How does a small protein grip a surface where acids, bases and greasy side chains sit shoulder to shoulder? That is the problem posed by this site on an EfeO-type cupredoxin-like domain-containing protein from Hydrogenophaga. Its strands and loops mix glutamates and lysines with valines and a phenylalanine, so a binder that covers the nonpolar parts also has to accommodate the charges beside them.

The target sequence: MGSALGLAQADGMPTYRLTAREGRFEPAELVVPKGLKFRLEITNAGPDPVEFESLELRKEKVLAPGVTSSLVFRPLDAGRYRFFDDFHQTTGQGAIVAR

The starting design, a 90-residue minibinder: MSYEETAERIREALKRELLREFGEVPEMHSVLIPRRSILFFEVEGKTEEEYDRLRRIVERIARENGWEALVMELEPGKRQVIVRNIDPNR

The predicted pose of the binder on its target:
């Protein structure tokens, strides 16, 4: 289970990190506190394009190789919210767990 | 028409329309693979009305070429535009 260490940014919003490497997301399960807006910093550490996509959260971002970018999420109710990399569908699966 | 030729038509139309409408052309990136081709770029610093015009332009150009477009908010004031061919298995 990935650690959900939220680091405050200048705007006070907790920020969590996700890395895409070798067709997988690290961590595959990201725990965040329920009820708080948060930022997800996503790094594509590999040589291929990566897509972060979550139908449940209605969020999608394409990342070129070597790019780090951010997405901001609304406060979530407790639950498990799946995401995947559409370019690596077999291995690139994960979830955000709000609790 | 090949997916590469279609992507080039879309890129040129986007460059032309975005220059005309906004006075600038963002740096565009692409992944060109059969049935999974994507053109994408980021924009920021626009009003909501300008983002709505941007969305209408990119959706129209995509639709005219049998592709689809999505404008996704990344953070307040920053969007990624994605223009991609339609994969019926998505």
């Amino acid at each position: 289970m990935g650690s959900a260490l939220g680091l405050a940014q200048a705007d006070g919003m907790p920020t969590y990190r996700l890395t895409a490497r070798e067709g997988r997301f690290e961590p595959a399960e990201l725990v965040v506190p329920k009820g708080l807006k948060f930022r997800l910093e996503i790094t594509n550490a590999g040589p291929d394009p990566v897509e972060f996509e979550s139908l449940e959260l209605r969020k999608e971002k394409v990342l070129a190789p070597g790019v780090t970018s951010s997405l901001v999420f609304r406060p979530l109710d407790a639950g498990r919210y799946r995401f995947f990399d559409d370019f690596h569908q077999t291995t690139g699966q994960g979830a955000i767990v709000a609790r | 028409m090949s997916y590469e030729e279609t992507a080039e038509r879309i890129r040129e139309a986007l460059k032309r329309e975005l220059l005309r409408e906004f006075g600038e052309v963002p740096e565009m990136h692409s992944v060109l693979i059969p049935r999974r081709s994507i053109l994408f770029f980021e924009v920021e610093g626009k009003t909501e009305e300008e983002y709505d015009r941007l969305r209408r332009i990119v959706e129209r150009i995509a639709r005219e070429n049998g592709w689809e477009a999505l404008v996704m908010e990344l953070e307040p004031g920053k969007r990624q535009v994605i223009v991609r061919n339609i994969d019926p298995n998505r």

Every structure and outcome here comes from computer prediction, with nothing measured at the bench. Each design makes one replacement in the incumbent, the best binder so far, and is compared with it. Residues belong to the binder unless marked as the target's.

P76->F makes the binder less likely to bind, by the model. The proline sits in a loop and only grazes target V72. With phenylalanine there, no reliable complex emerges, perhaps because the loop depends on proline's restricted backbone or has no room for a large ring.

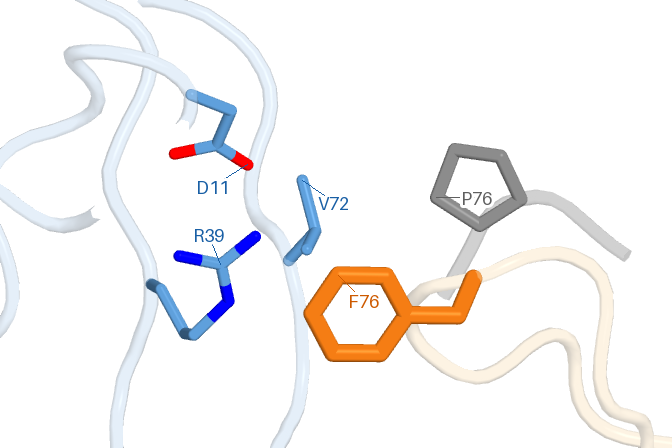
P76->F overlaid on the earlier pose near target D11, R39 and V72, with the old side chain gray, the new one orange and target residues blue. In every panel, a dashed line is a polar contact in that particular model; only those that persist from model to model count as bonds in the text.

L70->F lowers the modelled chance of binding. Leucine, on strand 3, rests against target E60, whereas phenylalanine finds no lasting contact. The rigid ring may be unable to follow the glutamate's short carbon stem as leucine does.

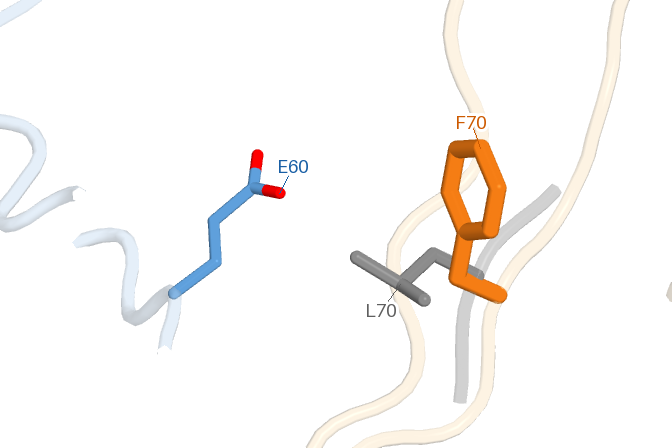
L70->F beside target E60.

With Q80->F, the model finds binding far less likely. This strand 4 glutamine lies against target K61 and V62 and hydrogen-bonds to the backbone of that valine. Phenylalanine has no amide to make the bond, which plausibly explains why the binder can no longer be placed with confidence.

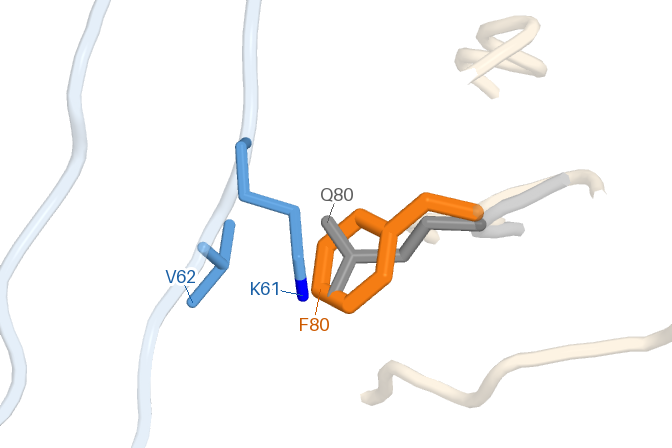
Q80->F on the earlier pose, with target K61 and V62.

F40->Q leaves the design far less likely to bind, according to the model. On strand 2, F40 covers target V62, a natural pairing of two nonpolar groups. Glutamine probably makes a poor cover for the valine, and the docking becomes uncertain.

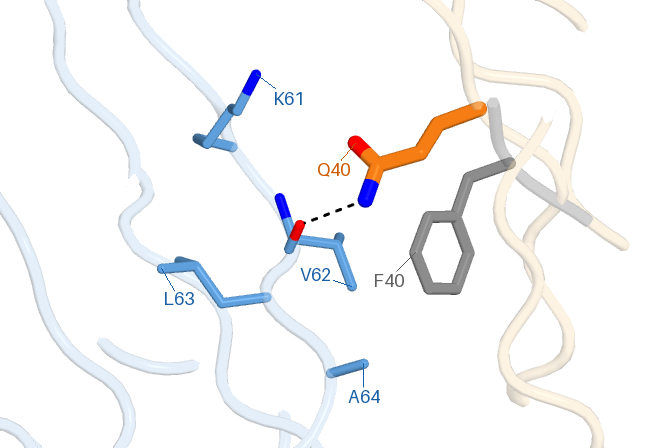
F40->Q near target K61, V62, L63 and A64.

L32->R makes binding more likely, by the model, and this design becomes the incumbent. Neither leucine nor arginine at this strand 1 position keeps in touch with the target, so the contacts do not explain the gain.

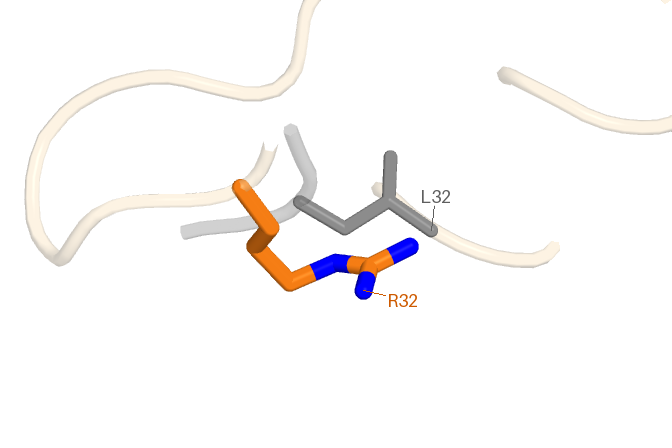
L32->R, with no target residue close enough to draw.

K15->E leaves the predicted chance of binding about the same. The position is on helix 1, where neither side chain engages the target, and reversing its charge seems to matter little. The incumbent keeps K15.

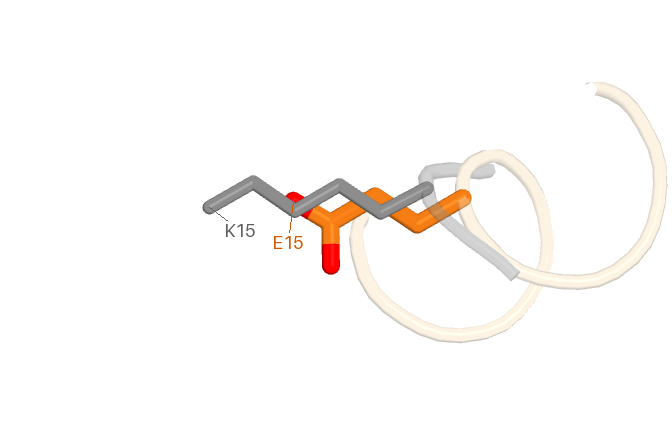
K15->E, with no target residue in drawing range.

After T6->I, the model rates the binder about as likely to bind as before. This is also a helix 1 position away from the interface, so the added nonpolar surface has no target partner. T6 stays.

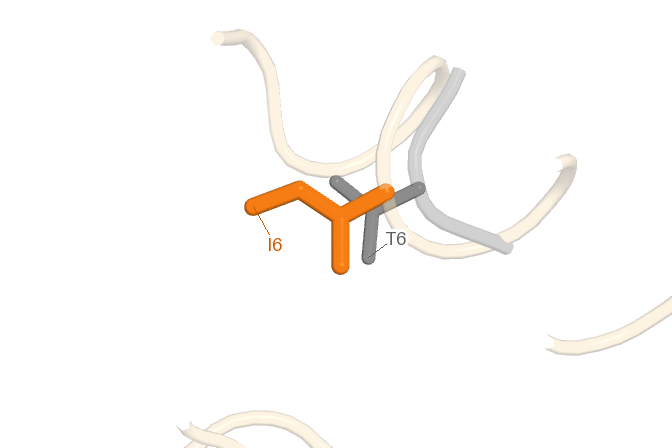
T6->I, with no target residue near enough to show.

R84->N gives a design that is less likely to bind, by the model. From strand 4, arginine forms salt bridges with target E51 and E60, while the short, neutral asparagine holds no steady contact. R36 picks up bridges to both glutamates, but that rearrangement apparently does not make up for the loss.

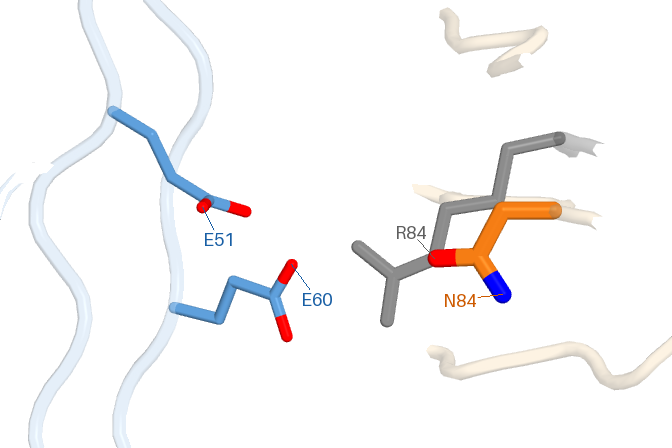
R84->N with target E51 and E60.

For E42->K, binding is far less likely in the model's view. The strand 2 glutamate pairs with target K61 in a salt bridge. Lysine would set two positive charges face to face, a likely reason that no dependable binding arrangement appears.

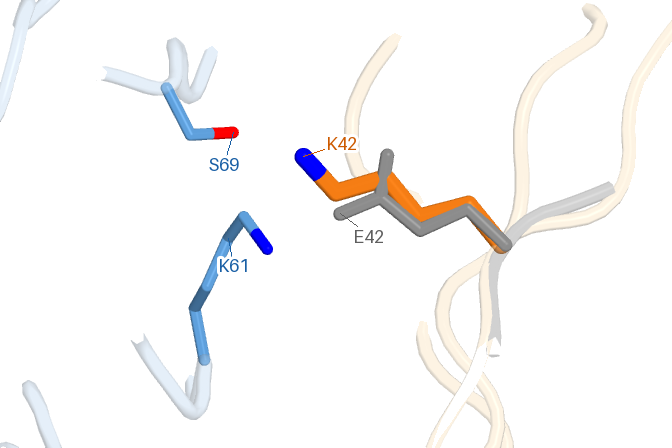
E42->K on the earlier pose, near target K61 and S69.

R36->I reduces the computed likelihood of binding. This strand 2 arginine bridges to target D86 in the starting design, though it only brushes it in the incumbent. Isoleucine settles against target F87 instead. That nonpolar contact seems to be worth less than a positive charge near an acidic part of the target.

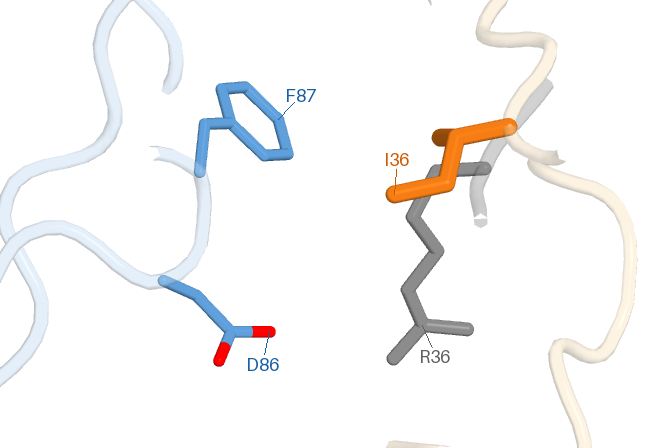
R36->I beside target D86 and F87.

P76->N makes the design far less likely to bind, by the model. In the incumbent, the proline sits against target V72, and with asparagine the complex is poorly defined. A large aromatic and a small polar residue have both fallen short here, which points to proline's shaping of the loop more than to size alone.

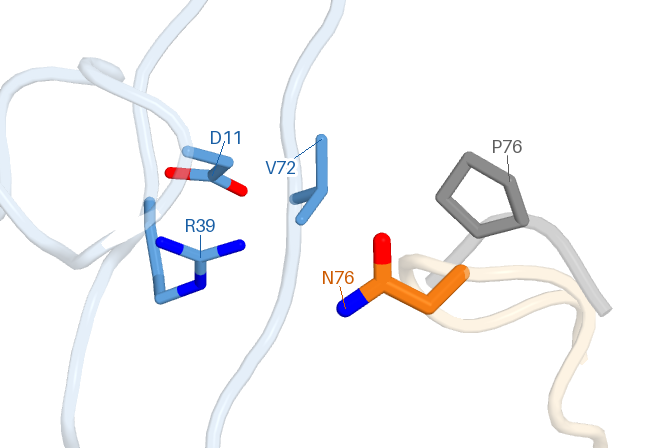
P76->N overlaid on the earlier pose, with target D11, R39 and V72.

With M72->L, the modelled chance of binding drops sharply. Methionine, on strand 3, lies along target K59 and E60, while the leucine design has no convincing placement. Both side chains are nonpolar, so shape is the likelier issue: a slim, flexible chain may fit along those residues where a branched one cannot.

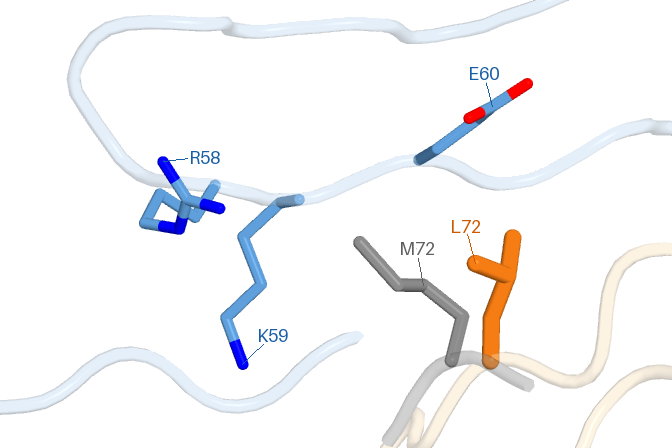
M72->L near target R58, K59 and E60.

I38->V yields a binder that the model finds more likely to bind. Both residues reach from strand 2 to target F87, and in the new design the loop residue R35 gains a salt bridge with target D86. Trimming a carbon may let this corner settle differently. The incumbent now carries L32->R + I38->V.

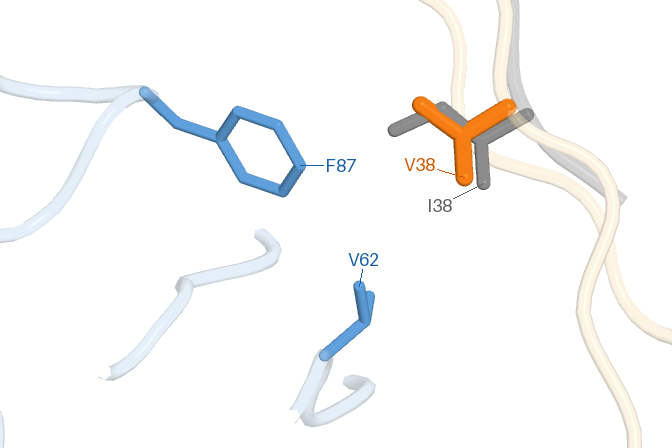
I38->V with target V62 and F87.

M72->R is far less likely to bind, by the model. The methionine's contacts with target K59 and E60 give way to a different docking, in which arginine touches target F84 and hydrogen-bonds to target Q93. Arginine is long and flexible but charged, so alongside the leucine result, this suggests that the original spot favors a chain both unbranched and nonpolar.

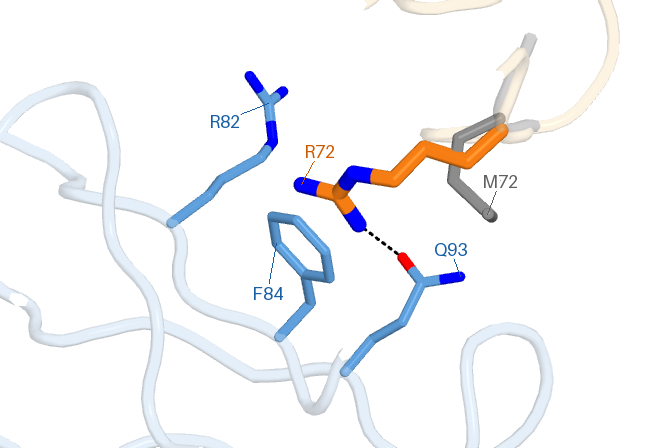
M72->R with the old binder laid onto the new pose, near target R82, F84 and Q93.

F40->L cuts the predicted likelihood of binding steeply. Phenylalanine covers target V62, and with leucine the model cannot settle on a complex. Since glutamine also fares badly here, the ring's size and flat face appear to matter beyond simple greasiness.

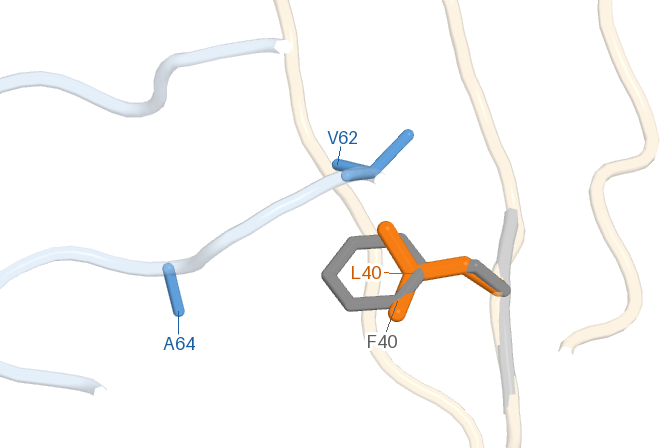
F40->L on the earlier pose, beside target V62 and A64.

L74->Q raises the chance of binding, by the model. Like leucine, the glutamine on strand 3 nestles against target K61 and L71 and keeps a backbone-to-backbone hydrogen bond with target V72. It also adds a hydrogen bond to the backbone of target E60, the probable source of the gain. The replacement joins the incumbent.

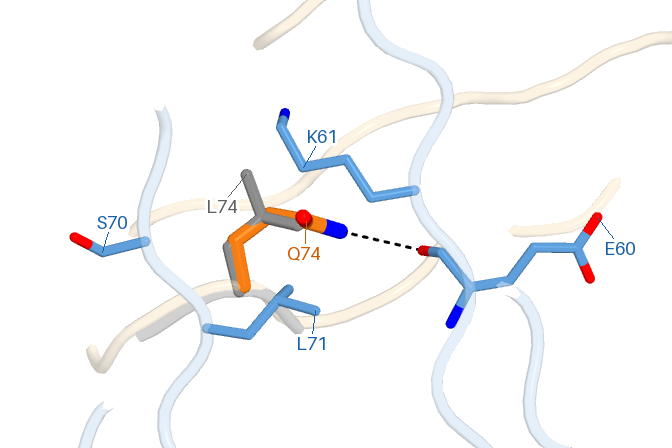
L74->Q among target E60, K61, S70 and L71.

V38->I makes the design neither clearly more nor less likely to bind, by the model. Either residue touches target F87, although R36 loses its own contact with that ring when isoleucine returns. Valine stays, but its earlier advantage does not reappear with Q74 present, so the preference may depend on context.

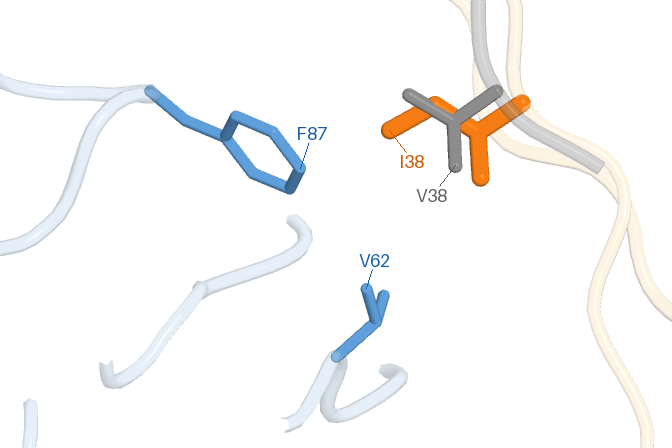
V38->I next to target V62 and F87.

The best design overall carries L32->R + I38->V + L74->Q. By the model, it is far more likely to bind than the start, and its interface is predicted with confidence.

Its sequence: MSYEETAERIREALKRELLREFGEVPEMHSVRIPRRSVLFFEVEGKTEEEYDRLRRIVERIARENGWEALVMEQEPGKRQVIVRNIDPNR

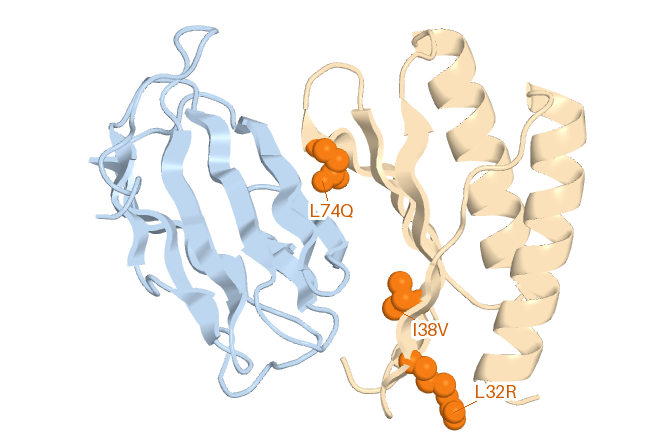
The whole final complex, with the target pale blue, the binder pale orange and side chains that differ from the start as orange spheres.

The predictions favor a binder that fits closely around the target's K59 to V62 stretch. That means an aromatic ring at binder position 40, a flexible methionine at 72, and glutamines at 74 and 80 that both pack and hydrogen-bond to the target's backbone. Proline is preferred in the loop at 76, and leucine over phenylalanine at 70. Target F87 takes a compact nonpolar residue at 38, with V31 and I33 also touching it, though those two are untested.

Around this core, the model favors complementary charges: glutamate at 42 for target K61, arginine at 84 for target E51 and E60, and arginine at 36, joined by R35, near target D86. Arginine at 32 helps for reasons the contacts do not reveal. The changes to avoid are those that remove or reverse these charge pairs, put a bulky ring at 70, 76 or 80, or treat leucine as a stand-in for F40 or M72.